The target is the OCT domain of the GTPase Obg from Clostridioides difficile.

Target sequence: YRPELDIGTEEELSIDIEDGVYVVTGKALRRIMYSVNFDDMESLQYFQKAMESQGVFDRLREMGIEDGDVVKIYELEFEFYN

Starting antibody Fv, with heavy (HC) and light (LC) chains each numbered sequentially: VH: EVQLVQSGAEVKKPGESLKISCKGSGYTFTFVFIGWVRQMPGKGLEWMGIILPVFSKTRYSPSFQGQVTISADKSITTAYLQWSSLKASDTAMYYCARGYSGIGFAYWGQGTLVTVSS VL: DIVMTQTPLSSPVTLGQPASISCRSSQSLVESDGNNKLSWLQQRPGQPPRLLIYDASNRFSGVPDRFSGSGAGTDFTLKISRVEAEDVGVYYCMQNYNGSYTFGGGTKVEIK

All structures and outcomes described here are computed predictions, and none has been confirmed by experiment.

## Mutant 1: HC Tyr27Asn

With HC Tyr27Asn, the modelled complex seems just as poorly bound as the starting design. The mutation replaces an aromatic ring in CDR-H1 with a small amide, but neither version is placed reliably on the target, so their contacts cannot be compared. The starting design remains the current lead.

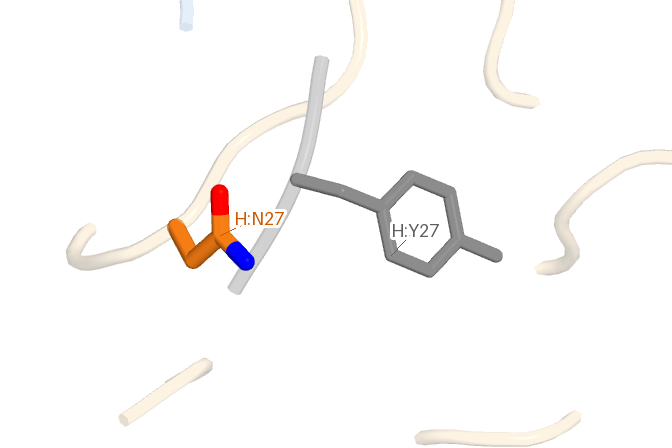
HC Tyr27Asn, with the old side chain gray and the new one orange; target residues, otherwise blue, are too distant to be drawn. In every panel, a dashed line is a polar contact in that particular model; a bond that most other predictions lack is treated as absent in the text.

## Mutant 2: HC Phe33Ala and Ser101Tyr

The predicted effect of HC Phe33Ala with HC Ser101Tyr is inconsequential. CDR-H1 loses a ring and CDR-H3 gains one, yet the binding mode stays undefined, and neither mutation is kept.

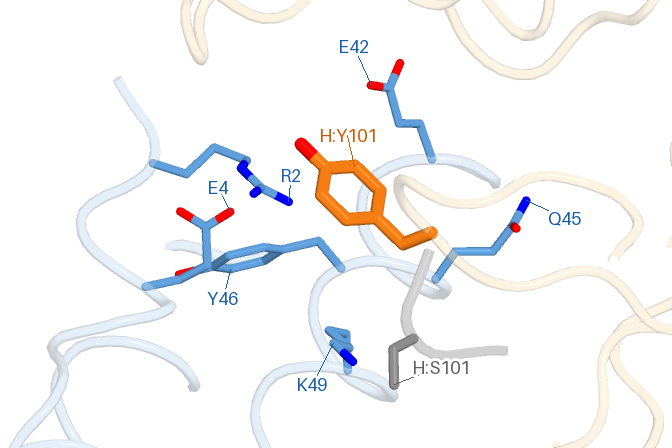
HC Ser101Tyr, with the old binder superposed on the new pose, near target Glu42, Gln45, Tyr46 and Lys49.

## Mutant 3: HC Phe29Arg

In prediction, HC Phe29Arg looks like neither a better nor a worse binder than the current lead. Exchanging a hydrophobic CDR-H1 side chain for a positively charged one leaves the placement uncertain, and the starting design is retained.

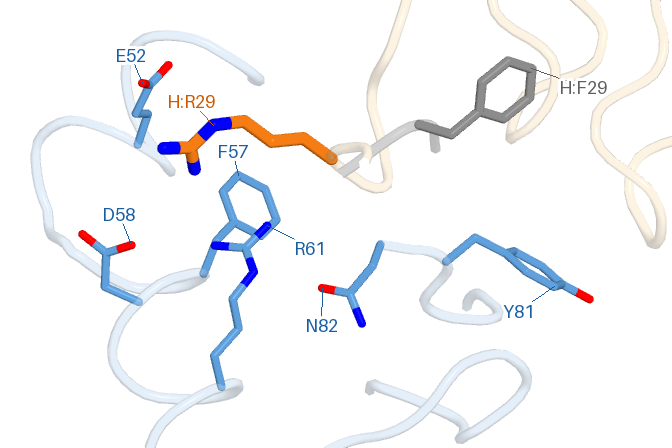
HC Phe29Arg with target Glu52, Phe57, Asp58, Arg61, Tyr81 and Asn82.

## Mutant 4: HC Gly99Asp

For HC Gly99Asp, the computed verdict on binding is strongly favorable. The Fv now adopts a credible position on the target, although the new CDR-H3 aspartate only grazes target Gln45. So marginal a contact does not explain the gain. One possibility is that replacing a flexible glycine restricts the loop to a shape that suits the target. This mutant becomes the current lead.

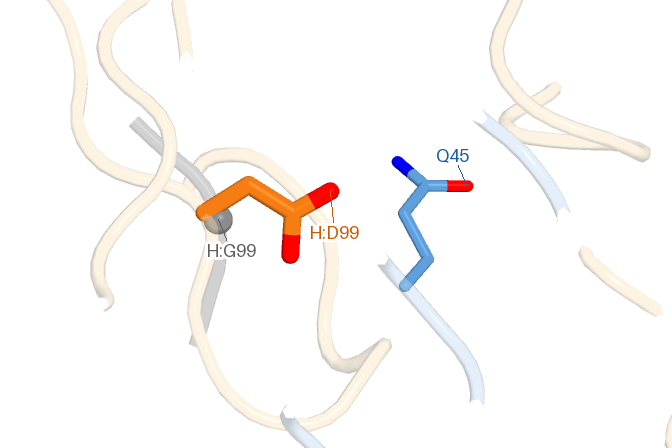
HC Gly99Asp beside target Gln45.

## Mutant 5: HC Phe31Leu

HC Phe31Leu leaves the predicted hold on the target looser than that of the current lead. The CDR-H1 phenylalanine rests against target Phe47, Gln48, Met51, Phe57 and Phe78. Leucine loses the packing with target Gln48 and Phe78, though its backbone hydrogen-bonds to the former. New hydrogen bonds from the loop to target Tyr81 and Asn82 do not compensate, suggesting that this largely hydrophobic patch prefers a broad aromatic ring. The mutation is dropped.

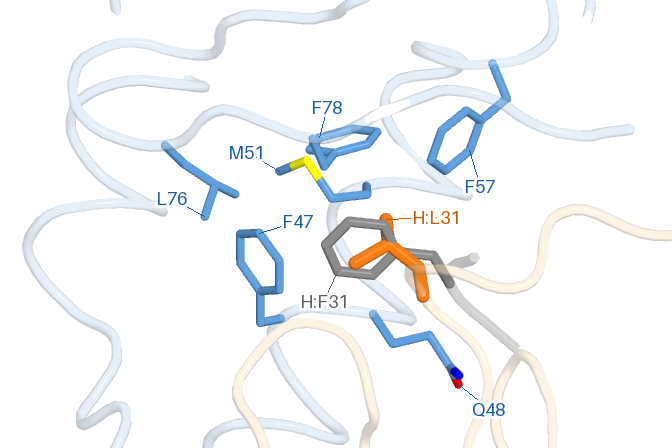
HC Phe31Leu among target Phe47, Gln48, Met51, Phe57, Leu76 and Phe78.

## Mutant 6: HC Tyr27Lys and Ser101His

With HC Tyr27Lys and HC Ser101His, the modelled complex seems more loosely bound. HC Tyr27 hydrogen-bonds to target Glu52, whereas lysine finds no lasting partner. At HC position 101, a backbone hydrogen bond to target Gln48 gives way to histidine bonding and packing with target Glu52, while HC Tyr100 loses its own contacts with that glutamate. The cost cannot be assigned to either mutation alone, and both are discarded.

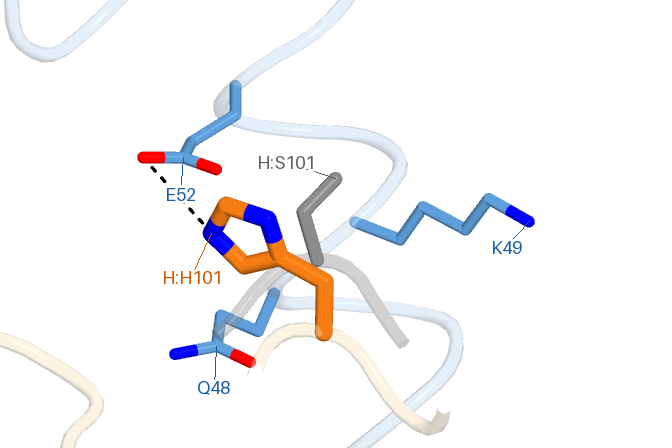
HC Ser101His with target Gln48, Lys49 and Glu52.

## Mutant 7: HC Phe33Leu

HC Phe33Leu is predicted to be severely detrimental. The CDR-H1 ring spans Met41, Leu44, Gln45 and Gln48 along a target helix, while leucine reaches only Met41 and Gln45. CDR-H2 also loses packing with target Phe38 and Leu44. Hydrophobicity alone appears insufficient here, probably because a flat ring covers more of the helix face. Phenylalanine stays.

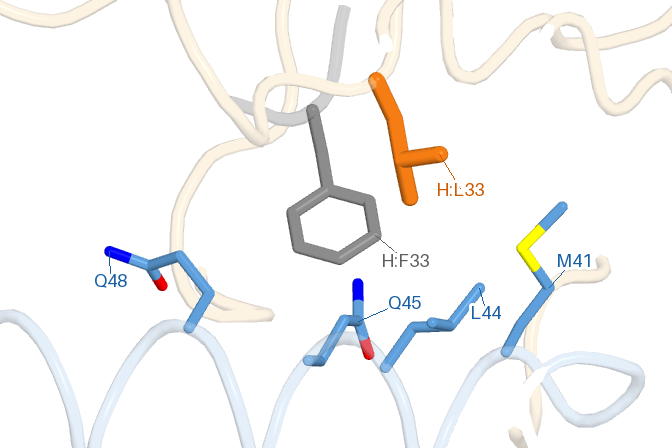
HC Phe33Leu against target Met41, Leu44, Gln45 and Gln48.

## Mutant 8: HC Tyr100Glu

As modelled, HC Tyr100Glu looks about as good a binder as the current lead. The CDR-H3 tyrosine packs and hydrogen-bonds with target Gln48 and Glu52, whereas glutamate makes no persistent contact. A salt bridge appears between HC Arg59 and target Glu42 and may offset the loss, or the tyrosine may contribute less than its contacts imply. The lead is unchanged.

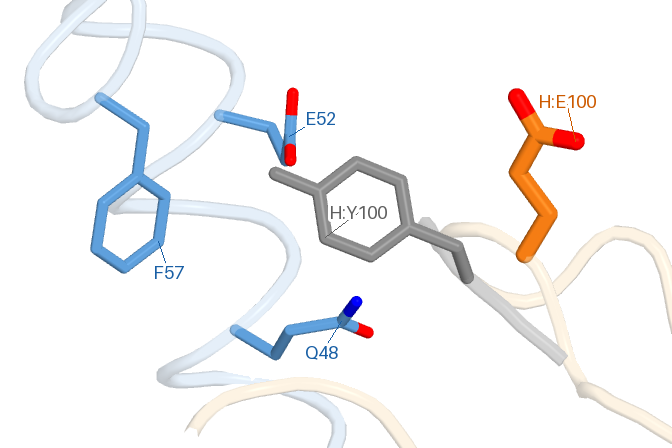
HC Tyr100Glu with target Gln48, Glu52 and Phe57.

## Mutant 9: HC Lys57Phe

For HC Lys57Phe, the predicted effect on binding is strongly unfavorable. The CDR-H2 lysine forms a salt bridge with Asp39 in a target loop and lies against target Leu44. Phenylalanine keeps the latter contact and adds target Met41, but cannot pair with the acid, and HC Phe33 loses contact with target Leu44. The missing charge and disturbed neighbouring packing are both plausible causes. Lysine is retained.

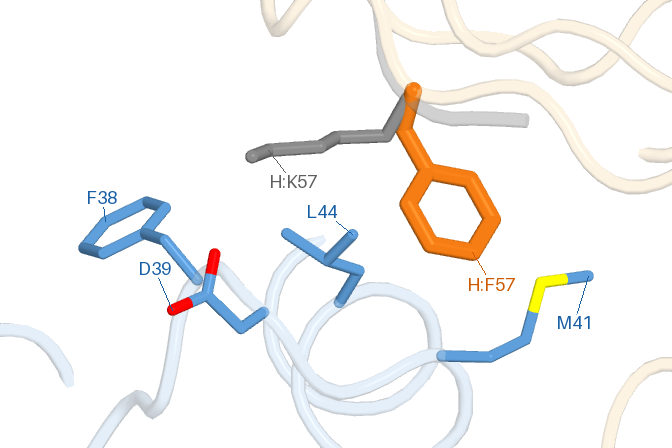
HC Lys57Phe with target Phe38, Asp39, Met41 and Leu44.

## Mutant 10: LC Asn35Thr and Gly99Ser

LC Asn35Thr and LC Gly99Ser leave the computed hold on the target about as it was. In CDR-L1, either residue at position 35 only brushes target Lys49. In CDR-L3, serine preserves the glycine's backbone hydrogen bond to target Gln45, adds bonds to that residue and the target Met41 backbone, and packs against target Met41 and Glu42. Packing lost from CDR-H2 may cancel these additions. Neither mutation is carried forward.

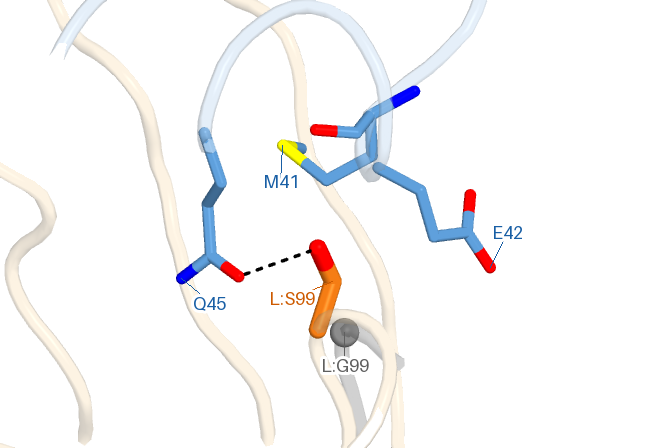
LC Gly99Ser with target Met41, Glu42 and Gln45.

## Mutant 11: LC Tyr101Thr

With LC Tyr101Thr, the predicted complex seems about as tightly bound as before. The CDR-L3 tyrosine hydrogen-bonds to target Gln45, and the shorter threonine has no stable contact with the target. That bond therefore appears dispensable, although the current lead keeps its tyrosine.

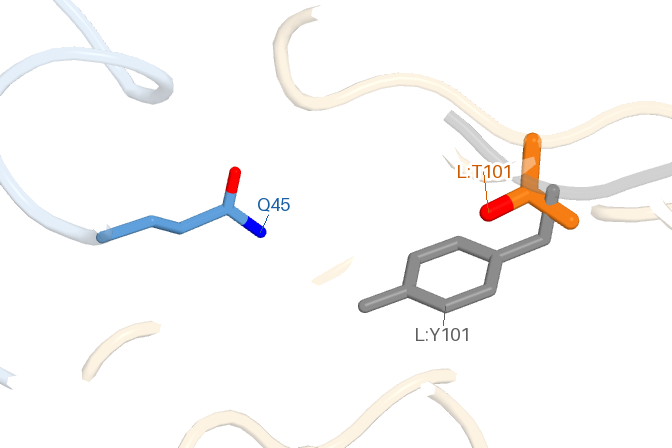
LC Tyr101Thr beside target Gln45.

## Mutant 12: HC Thr58Met

HC Thr58Met is computed to be essentially inconsequential. Threonine and methionine alike only skim target Met41, so this CDR-H2 position seems too peripheral for a longer hydrophobic side chain to matter. The mutation is not adopted.

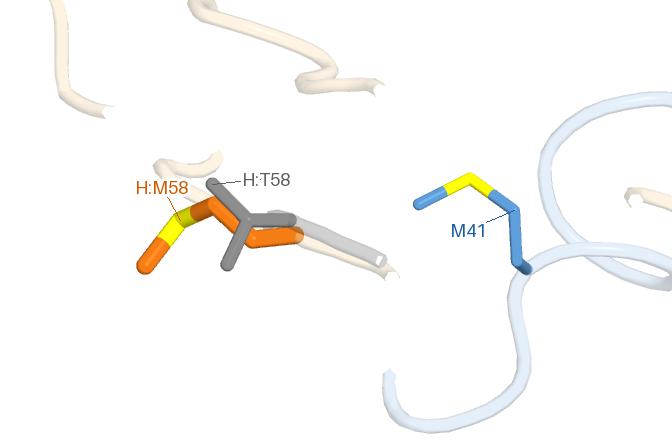
HC Thr58Met beside target Met41.

## Mutant 13: HC Asp99Ser and Ser101Tyr

The mutant combining HC Asp99Ser and HC Ser101Tyr looks, in prediction, like a far worse binder than the current lead. HC position 99 remains at the margin of contact, now near target Gln48 instead of Gln45. The tyrosine gives up the backbone bond to target Gln48 but packs along target Lys49, Glu52 and Ser53, hydrogen-bonding to the last. Mutant 4 makes loss of the aspartate a plausible cause, though the bulky tyrosine could also contribute. Both mutations are rejected.

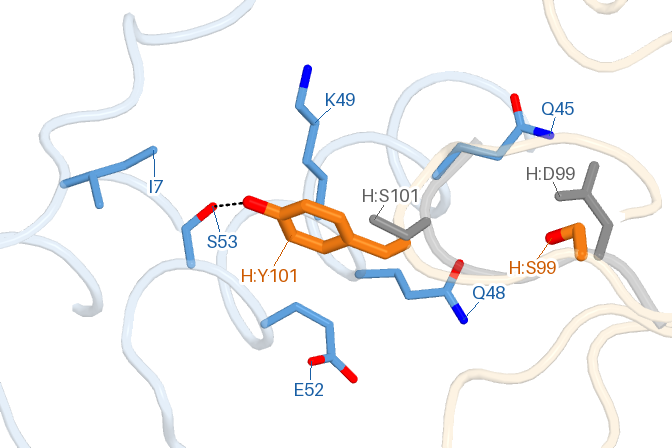
HC Asp99Ser and Ser101Tyr with target Gln45, Gln48, Lys49, Glu52 and Ser53.

## Mutant 14: LC Tyr97Leu

For LC Tyr97Leu, the modelled verdict on binding is favorable. Neither side chain at this CDR-L3 position engages the target consistently, so direct contacts offer no explanation. The smaller residue might let neighbouring loops settle differently. The mutation joins HC Gly99Asp in the current lead.

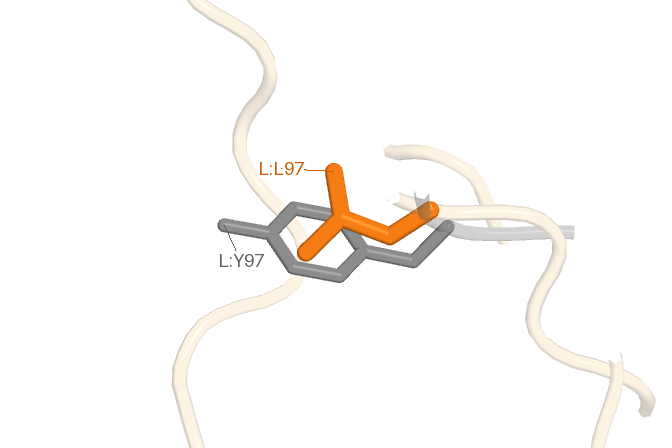
LC Tyr97Leu, with no target residue near enough to be drawn.

## Mutant 15: HC Tyr27Gln and Phe33Leu

HC Tyr27Gln and HC Phe33Leu together loosen the expected hold on the target. In the current lead, HC Tyr27 packs and hydrogen-bonds with target Arg61, which glutamine scarcely reaches. HC Leu33 again lacks the ring's contacts with target Leu44 and Gln48. Mutant 7 suggests that the leucine could account for the decline, leaving the effect of the glutamine unresolved. Neither is kept.

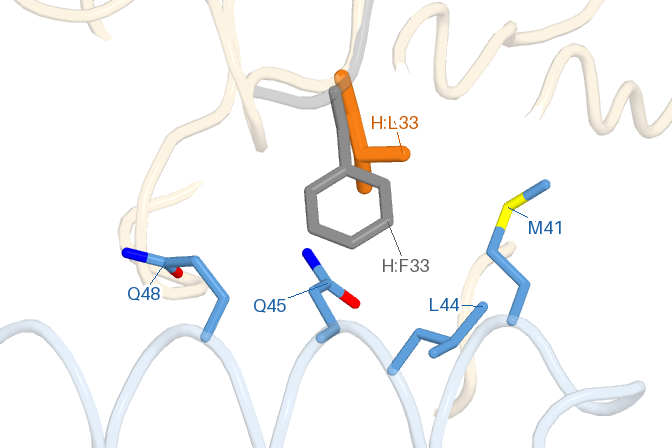
HC Phe33Leu with target Met41, Leu44, Gln45 and Gln48.

## Mutant 16: HC Thr28Trp and Phe29Tyr

With HC Thr28Trp and HC Phe29Tyr, the modelled complex seems more tightly bound. The CDR-H1 threonine touches target Phe57 and hydrogen-bonds to target Arg61; tryptophan trades that bond for packing across target Phe57, Arg61 and Phe80. HC position 29 keeps its backbone pairing with target Tyr81. The broad indole is the likelier source of the gain, but the mutations are not tested separately. Both enter the current lead.

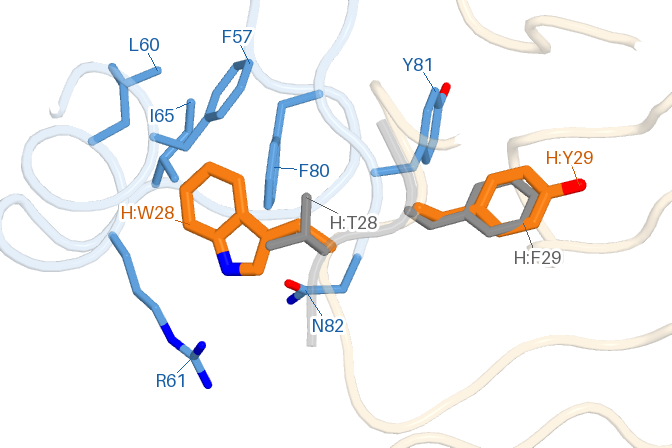
HC Thr28Trp and Phe29Tyr with target Phe57, Arg61, Phe80 and Tyr81.

## Mutant 17: HC Phe33His and LC Gly99Leu

The predicted effect of HC Phe33His with LC Gly99Leu is severely detrimental. In the current lead, HC Phe33 covers target Met41, Leu44, Gln45 and Gln48, while LC Gly99 lightly contacts the same helix. The mutant can no longer be placed reliably, so its contacts are unknown. A more polar ring, crowding by leucine, or both could be responsible, and the pair is discarded.

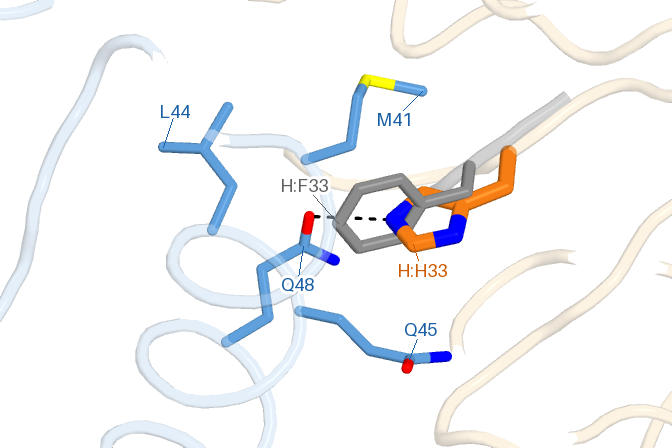
HC Phe33His with target Met41, Leu44, Gln45 and Gln48.

## What the predictions favor

The best design of the series is mutant 16, which carries HC Thr28Trp, HC Phe29Tyr, HC Gly99Asp and LC Tyr97Leu. It is predicted to bind far better than the start, with moderate confidence in its interface.

Final sequence: VH: EVQLVQSGAEVKKPGESLKISCKGSGYWYTFVFIGWVRQMPGKGLEWMGIILPVFSKTRYSPSFQGQVTISADKSITTAYLQWSSLKASDTAMYYCARDYSGIGFAYWGQGTLVTVSS VL: DIVMTQTPLSSPVTLGQPASISCRSSQSLVESDGNNKLSWLQQRPGQPPRLLIYDASNRFSGVPDRFSGSGAGTDFTLKISRVEAEDVGVYYCMQNLNGSYTFGGGTKVEIK

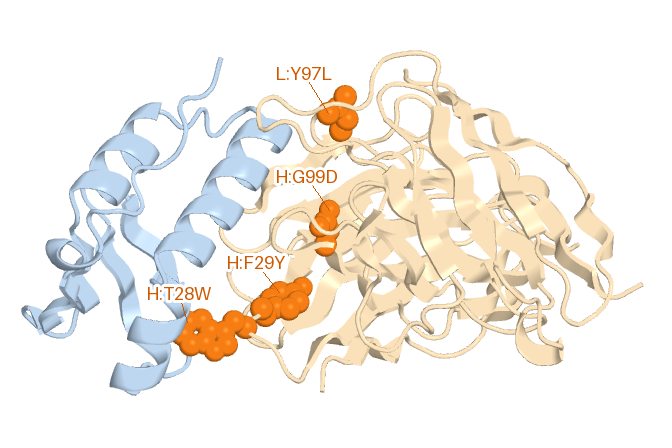
The final complex, with the target pale blue, the binder pale orange and side chains that differ from the start as orange spheres.

The predictions favor an interface carried mainly by the heavy chain, with aromatic CDR-H1 side chains covering the target's hydrophobic surface. HC Phe33 lies across the helix around target Leu44, and HC Phe31 meets target Phe47, Met51, Phe57 and Phe78; leucine is a poorer substitute at both. HC Trp28, favored together with HC Tyr29, extends the packing to target Arg61 and Phe80, while the backbones of HC Tyr29 and Thr30 pair with target Tyr81.

In CDR-H2, hydrophobic residues including HC Phe55 add further packing, and the positively charged HC Lys57 is strongly preferred to phenylalanine opposite target Asp39. HC Asp99 and LC Leu97 are favored despite little or no direct contact, perhaps through their effect on loop shape. By comparison, the hydrogen bonds of HC Tyr100 and LC Tyr101 can each be lost at little predicted cost.

The changes to avoid are replacing HC Phe31 or Phe33 with smaller side chains, exchanging HC Lys57 for a hydrophobic ring, and returning HC position 99 to glycine. Bulky residues at HC position 101 also warrant caution, though they are only examined alongside other mutations. Added contacts alone do not ensure stronger predicted binding to this target.